Nanobody design against a DUF4351 domain-containing protein

The target is a DUF4351 domain-containing protein from Sorangium cellulosum.

Target sequence: MTALGRQGRQAGEREGRQEGQRSTLLKQLRLRFGELPEPVVARVRAADAAQIEGWTERVLTSPTLDDCLTER

Starting nanobody, numbered sequentially along the chain: QVQLQESGGGLVQAGGSLRLSCAASGTILSLNDIGWYRQAPGKQREWVAGIFRDGTTVYADFVKGRFTISRDNAKNTVFLQMNSLKPEDTAVYYCNRIPLSPRDEPGPWGKGTQVTVSS

The two are predicted to dock like this:
């Protein structure tokens, strides 16, 4: 396994994990708040890992979508 | 009380550019999440681009890097820079608040600004 092959595999694994985290968050948001506005879906899909993690920690306890997605 | 007014539309040739403006009265735009939407004759209104309070921008898939949303807080205005325009971009363009709560609704829709792209 060359260094380039290892590097490519590690990048693919990170992208797959991040996509799984986004998909799970979108499901949780829909379960709690119903149909999401398209801009919100796009925002979740473009968010970095730290944002997804923070929103995931808040999704079950936030009273509104705004409270969940707004940093305080 | 909040009013948003769209401007900047016009007739352009395919491949051309236009810059749309969304000017606000009765609110400070930097305290709101703002989206651009469009509606072609006989079609449903569809979301085009959005800018959130924190400055994050998002785009519908069909935009594919051709449009850029931005905000000028000093002018209390949100812009949509539209490049590489295609005939399929022909529509009335609207700006409005993005709802972020199940009970939240966008505000009243304005008259919009017509964009017409000729082949």
């Amino acid at each position: 396994m060359t260094a380039l092959g290892r590097q490519g595999r590690q990048a693919g694994e990170r992208e797959g994990r991040q996509e799984g985290q986004r998909s799970t968050l979108l499901k949780q948001l829909r379960l709690r708040f119903g149909e999401l506005p398209e801009p919100v879906v796009a925002r979740v899909r473009a968010a970095d890992a730290a944002q997804i993690e923070g929103w995931t920690e808040r999704v079950l306890t936030s009273p509104t979508l705004d409270d969940c997605l707004t940093e305080r | 009380q909040v009013q948003l007014q769209e401007s900047g539309g016009g007739l352009v040739q395919a491949g051309g550019s236009l810059r749309l403006s969304c000017a606000a009265s009765g609110t400070i735009l930097s305290l709101n999440d703002i989206g651009w939407y469009r509606q072609a004759p006989g079609k449903q209104r569809e979301w085009v681009a959005g800018i959130f309070r924190d400055g994050t921008t998002v785009y519908a898939d069909f935009v594919k890097g051709r449009f850029t949303i931005s905000r000028d807080n000093a002018k209390n205005t949100v812009f949509l820079q539209m490049n590489s325009l295609k005939p399929e971009d022909t529509a009335v363009y609207y700006c409005n608040r993005i709802p972020l709560s199940p009970r939240d609704e966008p505000g009243p829709w304005g008259k919009g600004t017509q964009v017409t792209v000729s082949s």

All structures and effects on binding described here are computational predictions and have not been tested by experiment.

1. P99D ranks higher than the starting nanobody. Position 99 lies in the binder's CDR3, where proline only grazes target P37, and aspartate does the same. The substitution adds a charge and frees the backbone from the proline ring, but the contacts do not explain the gain. This design becomes the baseline.

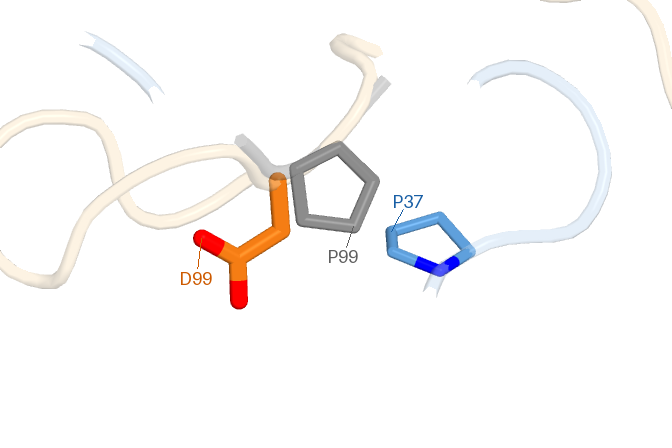
Binder substitution P99D beside target P37, with the old side chain in gray, the new one in orange and target residues in blue. Throughout, dashed lines are the polar contacts of just the one model drawn; some don't hold up in repeat predictions, and the text doesn't count them.

2. F52T/Y59W/L100H ranks far lower, and the complex can no longer be modeled with confidence. In the baseline, F52 in CDR2 rests against target P39 and R43, while L100 in CDR3 lies against target L65 and D66 and shares a backbone hydrogen bond with D66. Binder Y59 has no consistent contact. Making two hydrophobic contact residues more polar could account for the loss, although the three substitutions cannot be separated. The baseline stays.

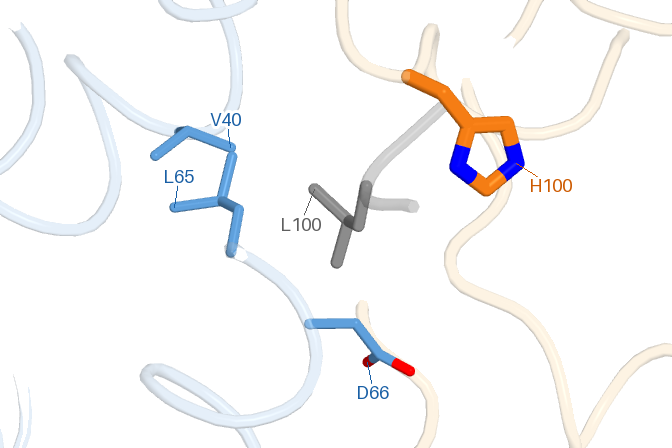
L100H near target V40, L65 and D66, with the variant superimposed on the earlier design's pose.

3. I98M/R103Q/D104H, all in CDR3, is expected to reduce affinity. Methionine keeps the contact that I98 makes with target P39. Q103 gives up a marginal approach to target D66 and D67, and H104 removes a negative charge that sat near D66, which ought to help. Elsewhere, binder L100 trades target L65 for V40, and binder V58 loses P39. These shifts suggest a less favorable fit that outweighs any electrostatic relief, and none of the substitutions is kept.

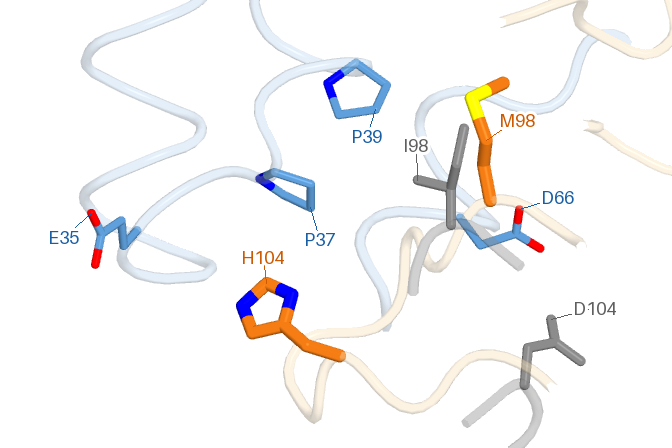
I98M and D104H with target E35, P37, P39 and D66.

4. F52M on its own is predicted to be strongly deleterious. Methionine still reaches target R43 but loses P39. A flat, nonpolar phenyl ring can lie against both a proline ring and an arginine side chain, and a flexible thioether apparently cannot cover the same surface. F52 is retained.

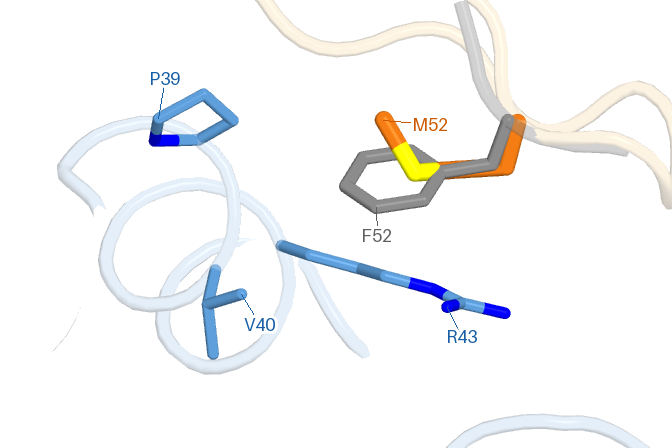
F52M with target P39, V40 and R43.

5. With F52D/R53L/Y59E, predicted affinity decreases sharply and no reliable binding pose emerges. The design removes both the ring that covers target P39 and R43 and the salt bridge from binder R53 to target D66. It also brings two new carboxylates toward a site that already contains several acidic residues. Any of these changes could contribute, and the baseline is unchanged.

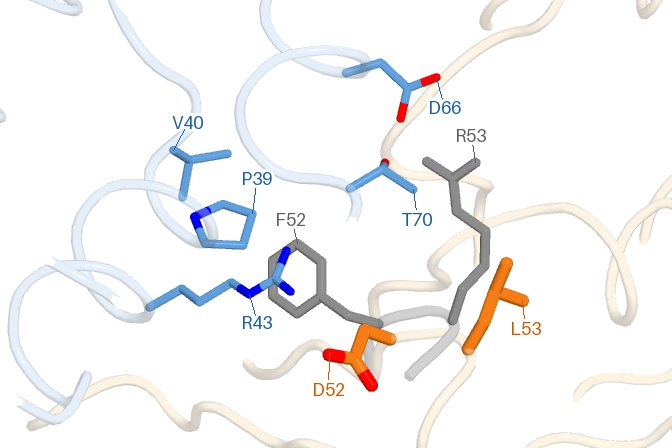
F52D and R53L near target P39, V40, R43, D66 and T70, with the variant superimposed on the earlier design's pose.

6. S101D is predicted to be neutral. This CDR3 serine only brushes target T64 and D66, and aspartate keeps just the slight contact with T64. Binder R53 picks up a hydrogen bond to target T70, without a net benefit. Position 101 seems peripheral enough to tolerate the charge, but the substitution is not carried forward.

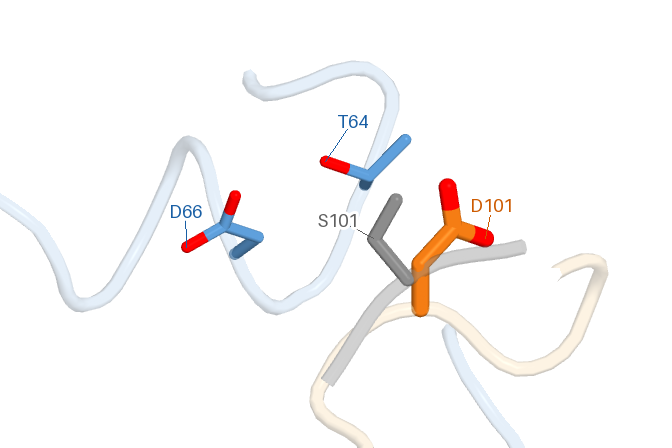
S101D beside target T64 and D66.

7. T56M/L100W/P102V is expected to enhance affinity. In CDR2, T56 hardly reaches target R43, whereas the longer methionine lies against R43 and A47. In CDR3, tryptophan keeps the leucine's contacts with target L65 and D66 and extends to V40, L69 and T70, a largely hydrophobic helical surface that suits a broad indole ring. V102 meets target E35 and P37, where the baseline's proline has no consistent contact. The added packing plausibly outweighs the loss of the backbone hydrogen bond at position 100 and of the contact between binder V58 and target P39, although this design cannot apportion the gain. All three substitutions join P99D in the new baseline.

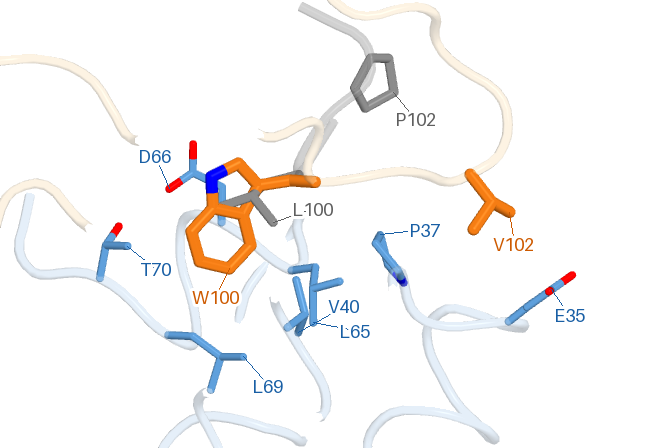
L100W and P102V with target E35, P37, V40, L65, D66, L69 and T70.

8. D54S ranks far below the new baseline and leaves the binding pose uncertain. D54 in CDR2 forms a salt bridge with target R43, the same arginine that binder F52, M56 and V58 lie against. Serine is shorter and uncharged, so it cannot replace that pairing. The size of the effect from one substitution suggests that the salt bridge anchors CDR2, and D54 stays.

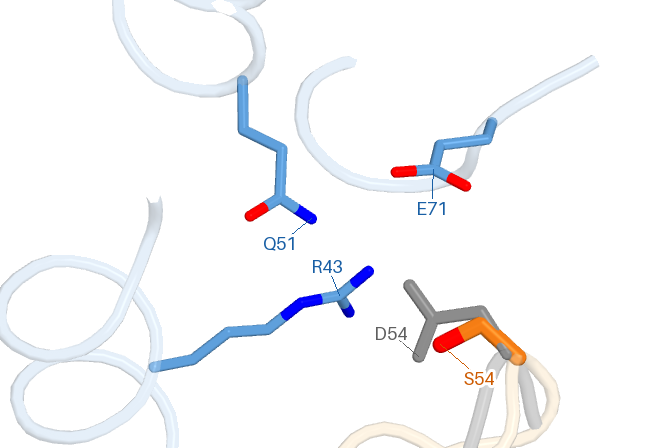
D54S with target R43, Q51 and E71.

9. F52Y is expected to reduce affinity substantially. Tyrosine keeps the contact with target R43, but the packing on P39 gives way to a hydrogen bond with that residue's backbone. Binder W100 shifts too, gaining contact with target R43 and a hydrogen bond to D66 while losing T70. The extra hydroxyl probably disturbs a close nonpolar fit, and the new hydrogen bonds do not compensate. The baseline keeps phenylalanine.

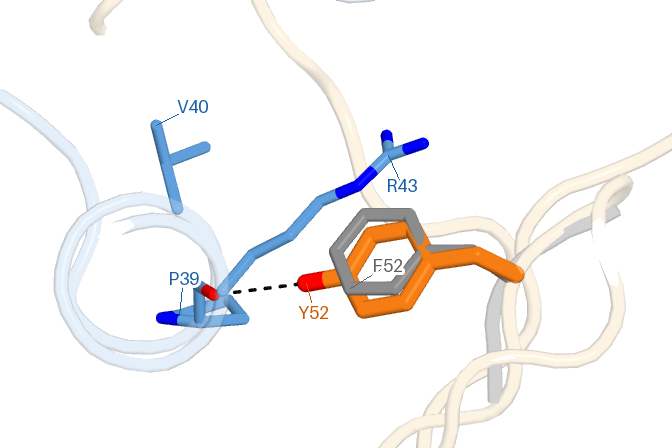
F52Y with target P39, V40 and R43.

10. For I98Y, predicted affinity decreases steeply. Tyrosine contacts target P39 just as isoleucine does, but its CDR3 neighbors change: W100 picks up target P37 and loses L69 and T70, and V102 loses E35. The bulkier side chain appears to push the loop out of its preferred position. A substitution can thus preserve its own contact and still cost others, and I98 is retained.

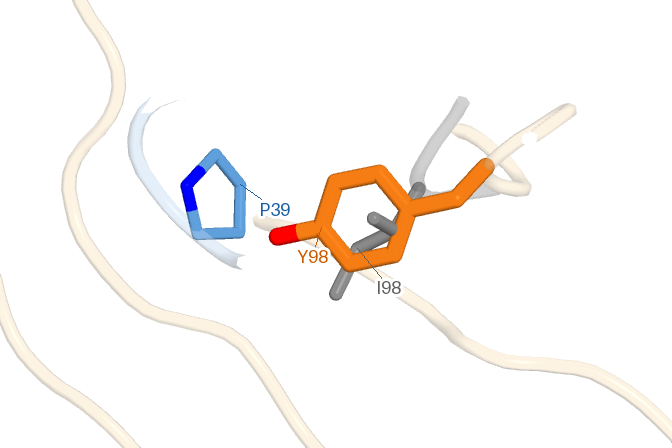
I98Y against target P39.

11. R103N leaves the ranking essentially unchanged. Neither arginine nor asparagine makes a consistent target contact from this CDR3 position, so the positive charge seems to contribute little. The baseline keeps R103.

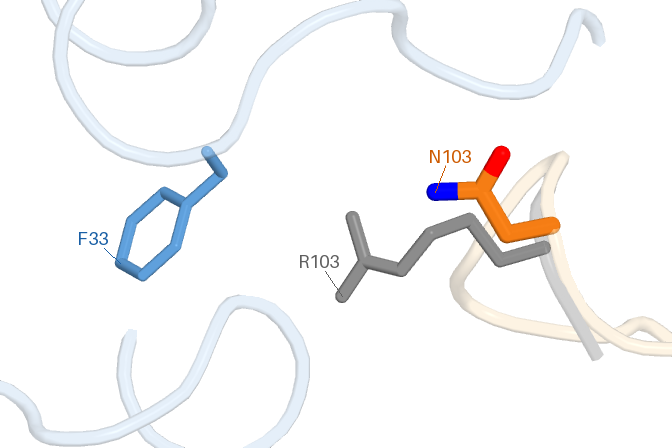
R103N with target F33.

12. D99P, which restores the original proline, is predicted to be beneficial. Aspartate grazes target P37, and proline grazes both P37 and V40, too small a difference to explain the result. The opposite substitution ranked higher in design 1, before W100 and V102 were present, so the preference may depend on the surrounding loop. The baseline now carries P99 together with T56M/L100W/P102V.

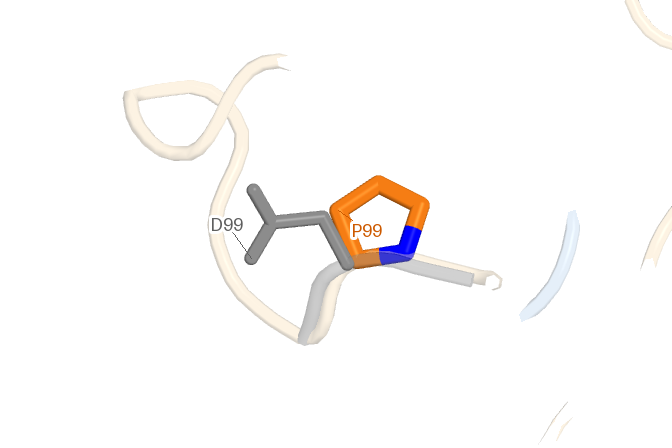
D99P, with no target residue close enough to be drawn.

13. L29V/L31R/W100L ranks lower. The two CDR1 positions have no consistent target contact before or after substitution. At position 100, leucine keeps only target D66 and gives up the tryptophan's contacts with V40, L65, L69 and T70. That lost packing is the likeliest cause, though an indirect effect from CDR1 is not excluded. The baseline stands.

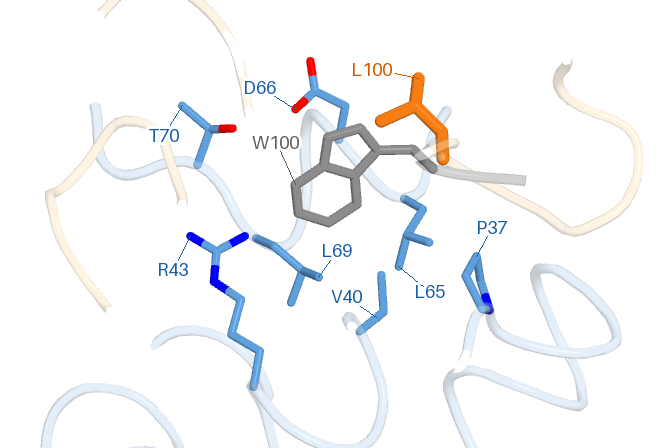
W100L with target P37, V40, R43, L65, D66, L69 and T70.

14. F52D alone is predicted to be highly deleterious, with no dependable pose for the complex. Aspartate might seem a natural partner for target R43, but binder D54 already fills that role, and a small charged side chain cannot replace the ring lying over P39 and R43. This substitution may therefore have been enough to cause the loss in design 5. F52 stays.

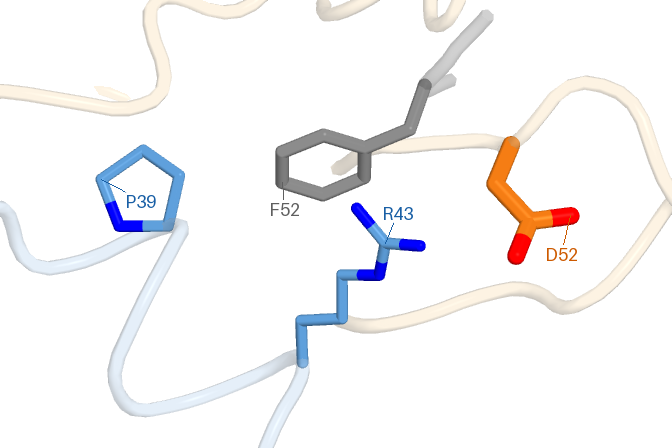
F52D with target P39 and R43.

15. With W100S, predicted affinity decreases. Serine only skims target P37, L65 and D66, leaving the surface from V40 to L69 and T70 without its indole cover, while binder V58 regains target P39. As a single substitution, this shows directly that the predictions favor tryptophan over a small polar residue here. The baseline keeps W100.

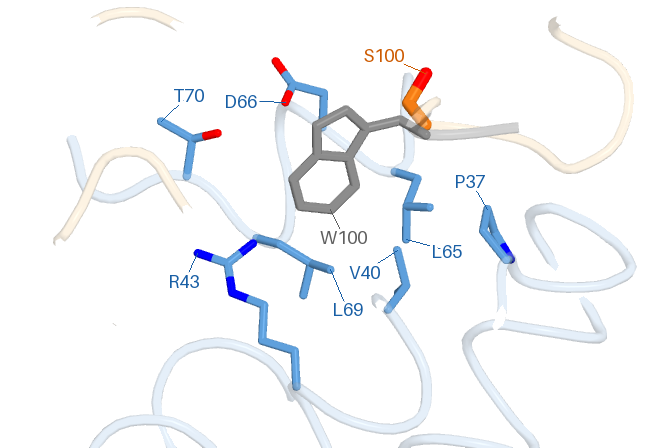
W100S with target P37, V40, R43, L65, D66, L69 and T70.

16. P99V/W100L/V102P is expected to reduce affinity. V99 keeps a slight contact with target P37 but none with V40, and L100 again holds only D66. P102 loses the contacts that valine makes with the target loop at E35, L36 and P37. Binder V58 recovers P39, which apparently does not make up for the reduced CDR3 packing. The individual effects cannot be separated, and the design is set aside.

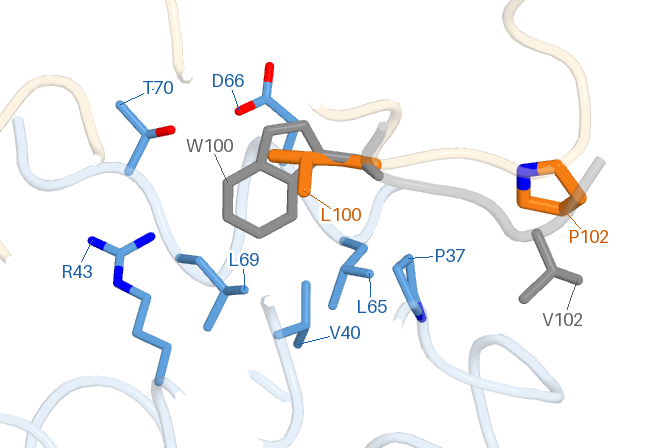
W100L and V102P with target P37, V40, R43, L65, D66, L69 and T70.

The best overall is design 12, which differs from the starting nanobody by T56M/L100W/P102V. It ranks far higher than the start, and its interface is modeled with confidence.

Final nanobody: QVQLQESGGGLVQAGGSLRLSCAASGTILSLNDIGWYRQAPGKQREWVAGIFRDGMTVYADFVKGRFTISRDNAKNTVFLQMNSLKPEDTAVYYCNRIPWSVRDEPGPWGKGTQVTVSS

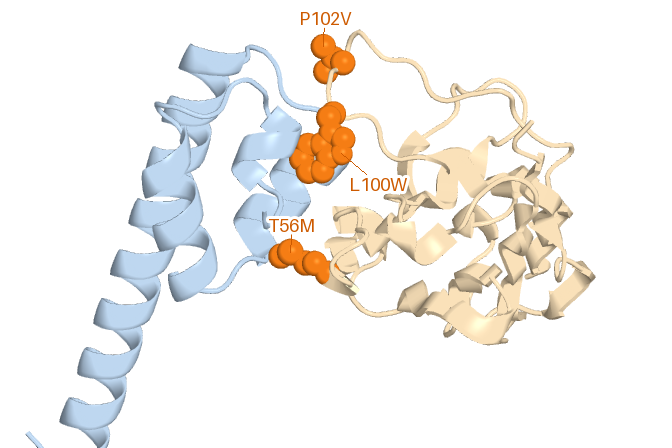
The final complex, with the target in pale blue, the binder in pale orange and the side chains that differ from the start as orange spheres.

The predictions favor a binder that covers the target helix bearing P39 and R43 with closely fitting nonpolar side chains and pairs the nearby charges. Binder F52 needs its unmodified phenyl ring over target P39 and R43, and D54 needs its negative charge for R43. Binder I98 meets P39, while W47 and V58 complete the packing along this helix, and R53 pairs with target D66, although these last three are never varied alone. The best design adds a broad aromatic at binder position 100 across target V40, L65, D66, L69 and T70, methionine at 56 against R43, A46 and A47, and valine at 102 against E35, L36 and P37. Of these additions, the tryptophan has the most direct support.

The substitutions to avoid are those that replace F52, even with tyrosine or methionine, remove the charge at D54, put a bulky ring at 98 or shrink W100. Binder positions 101 and 103 tolerate the single changes tried, and the preference at 99 appears to depend on the rest of CDR3.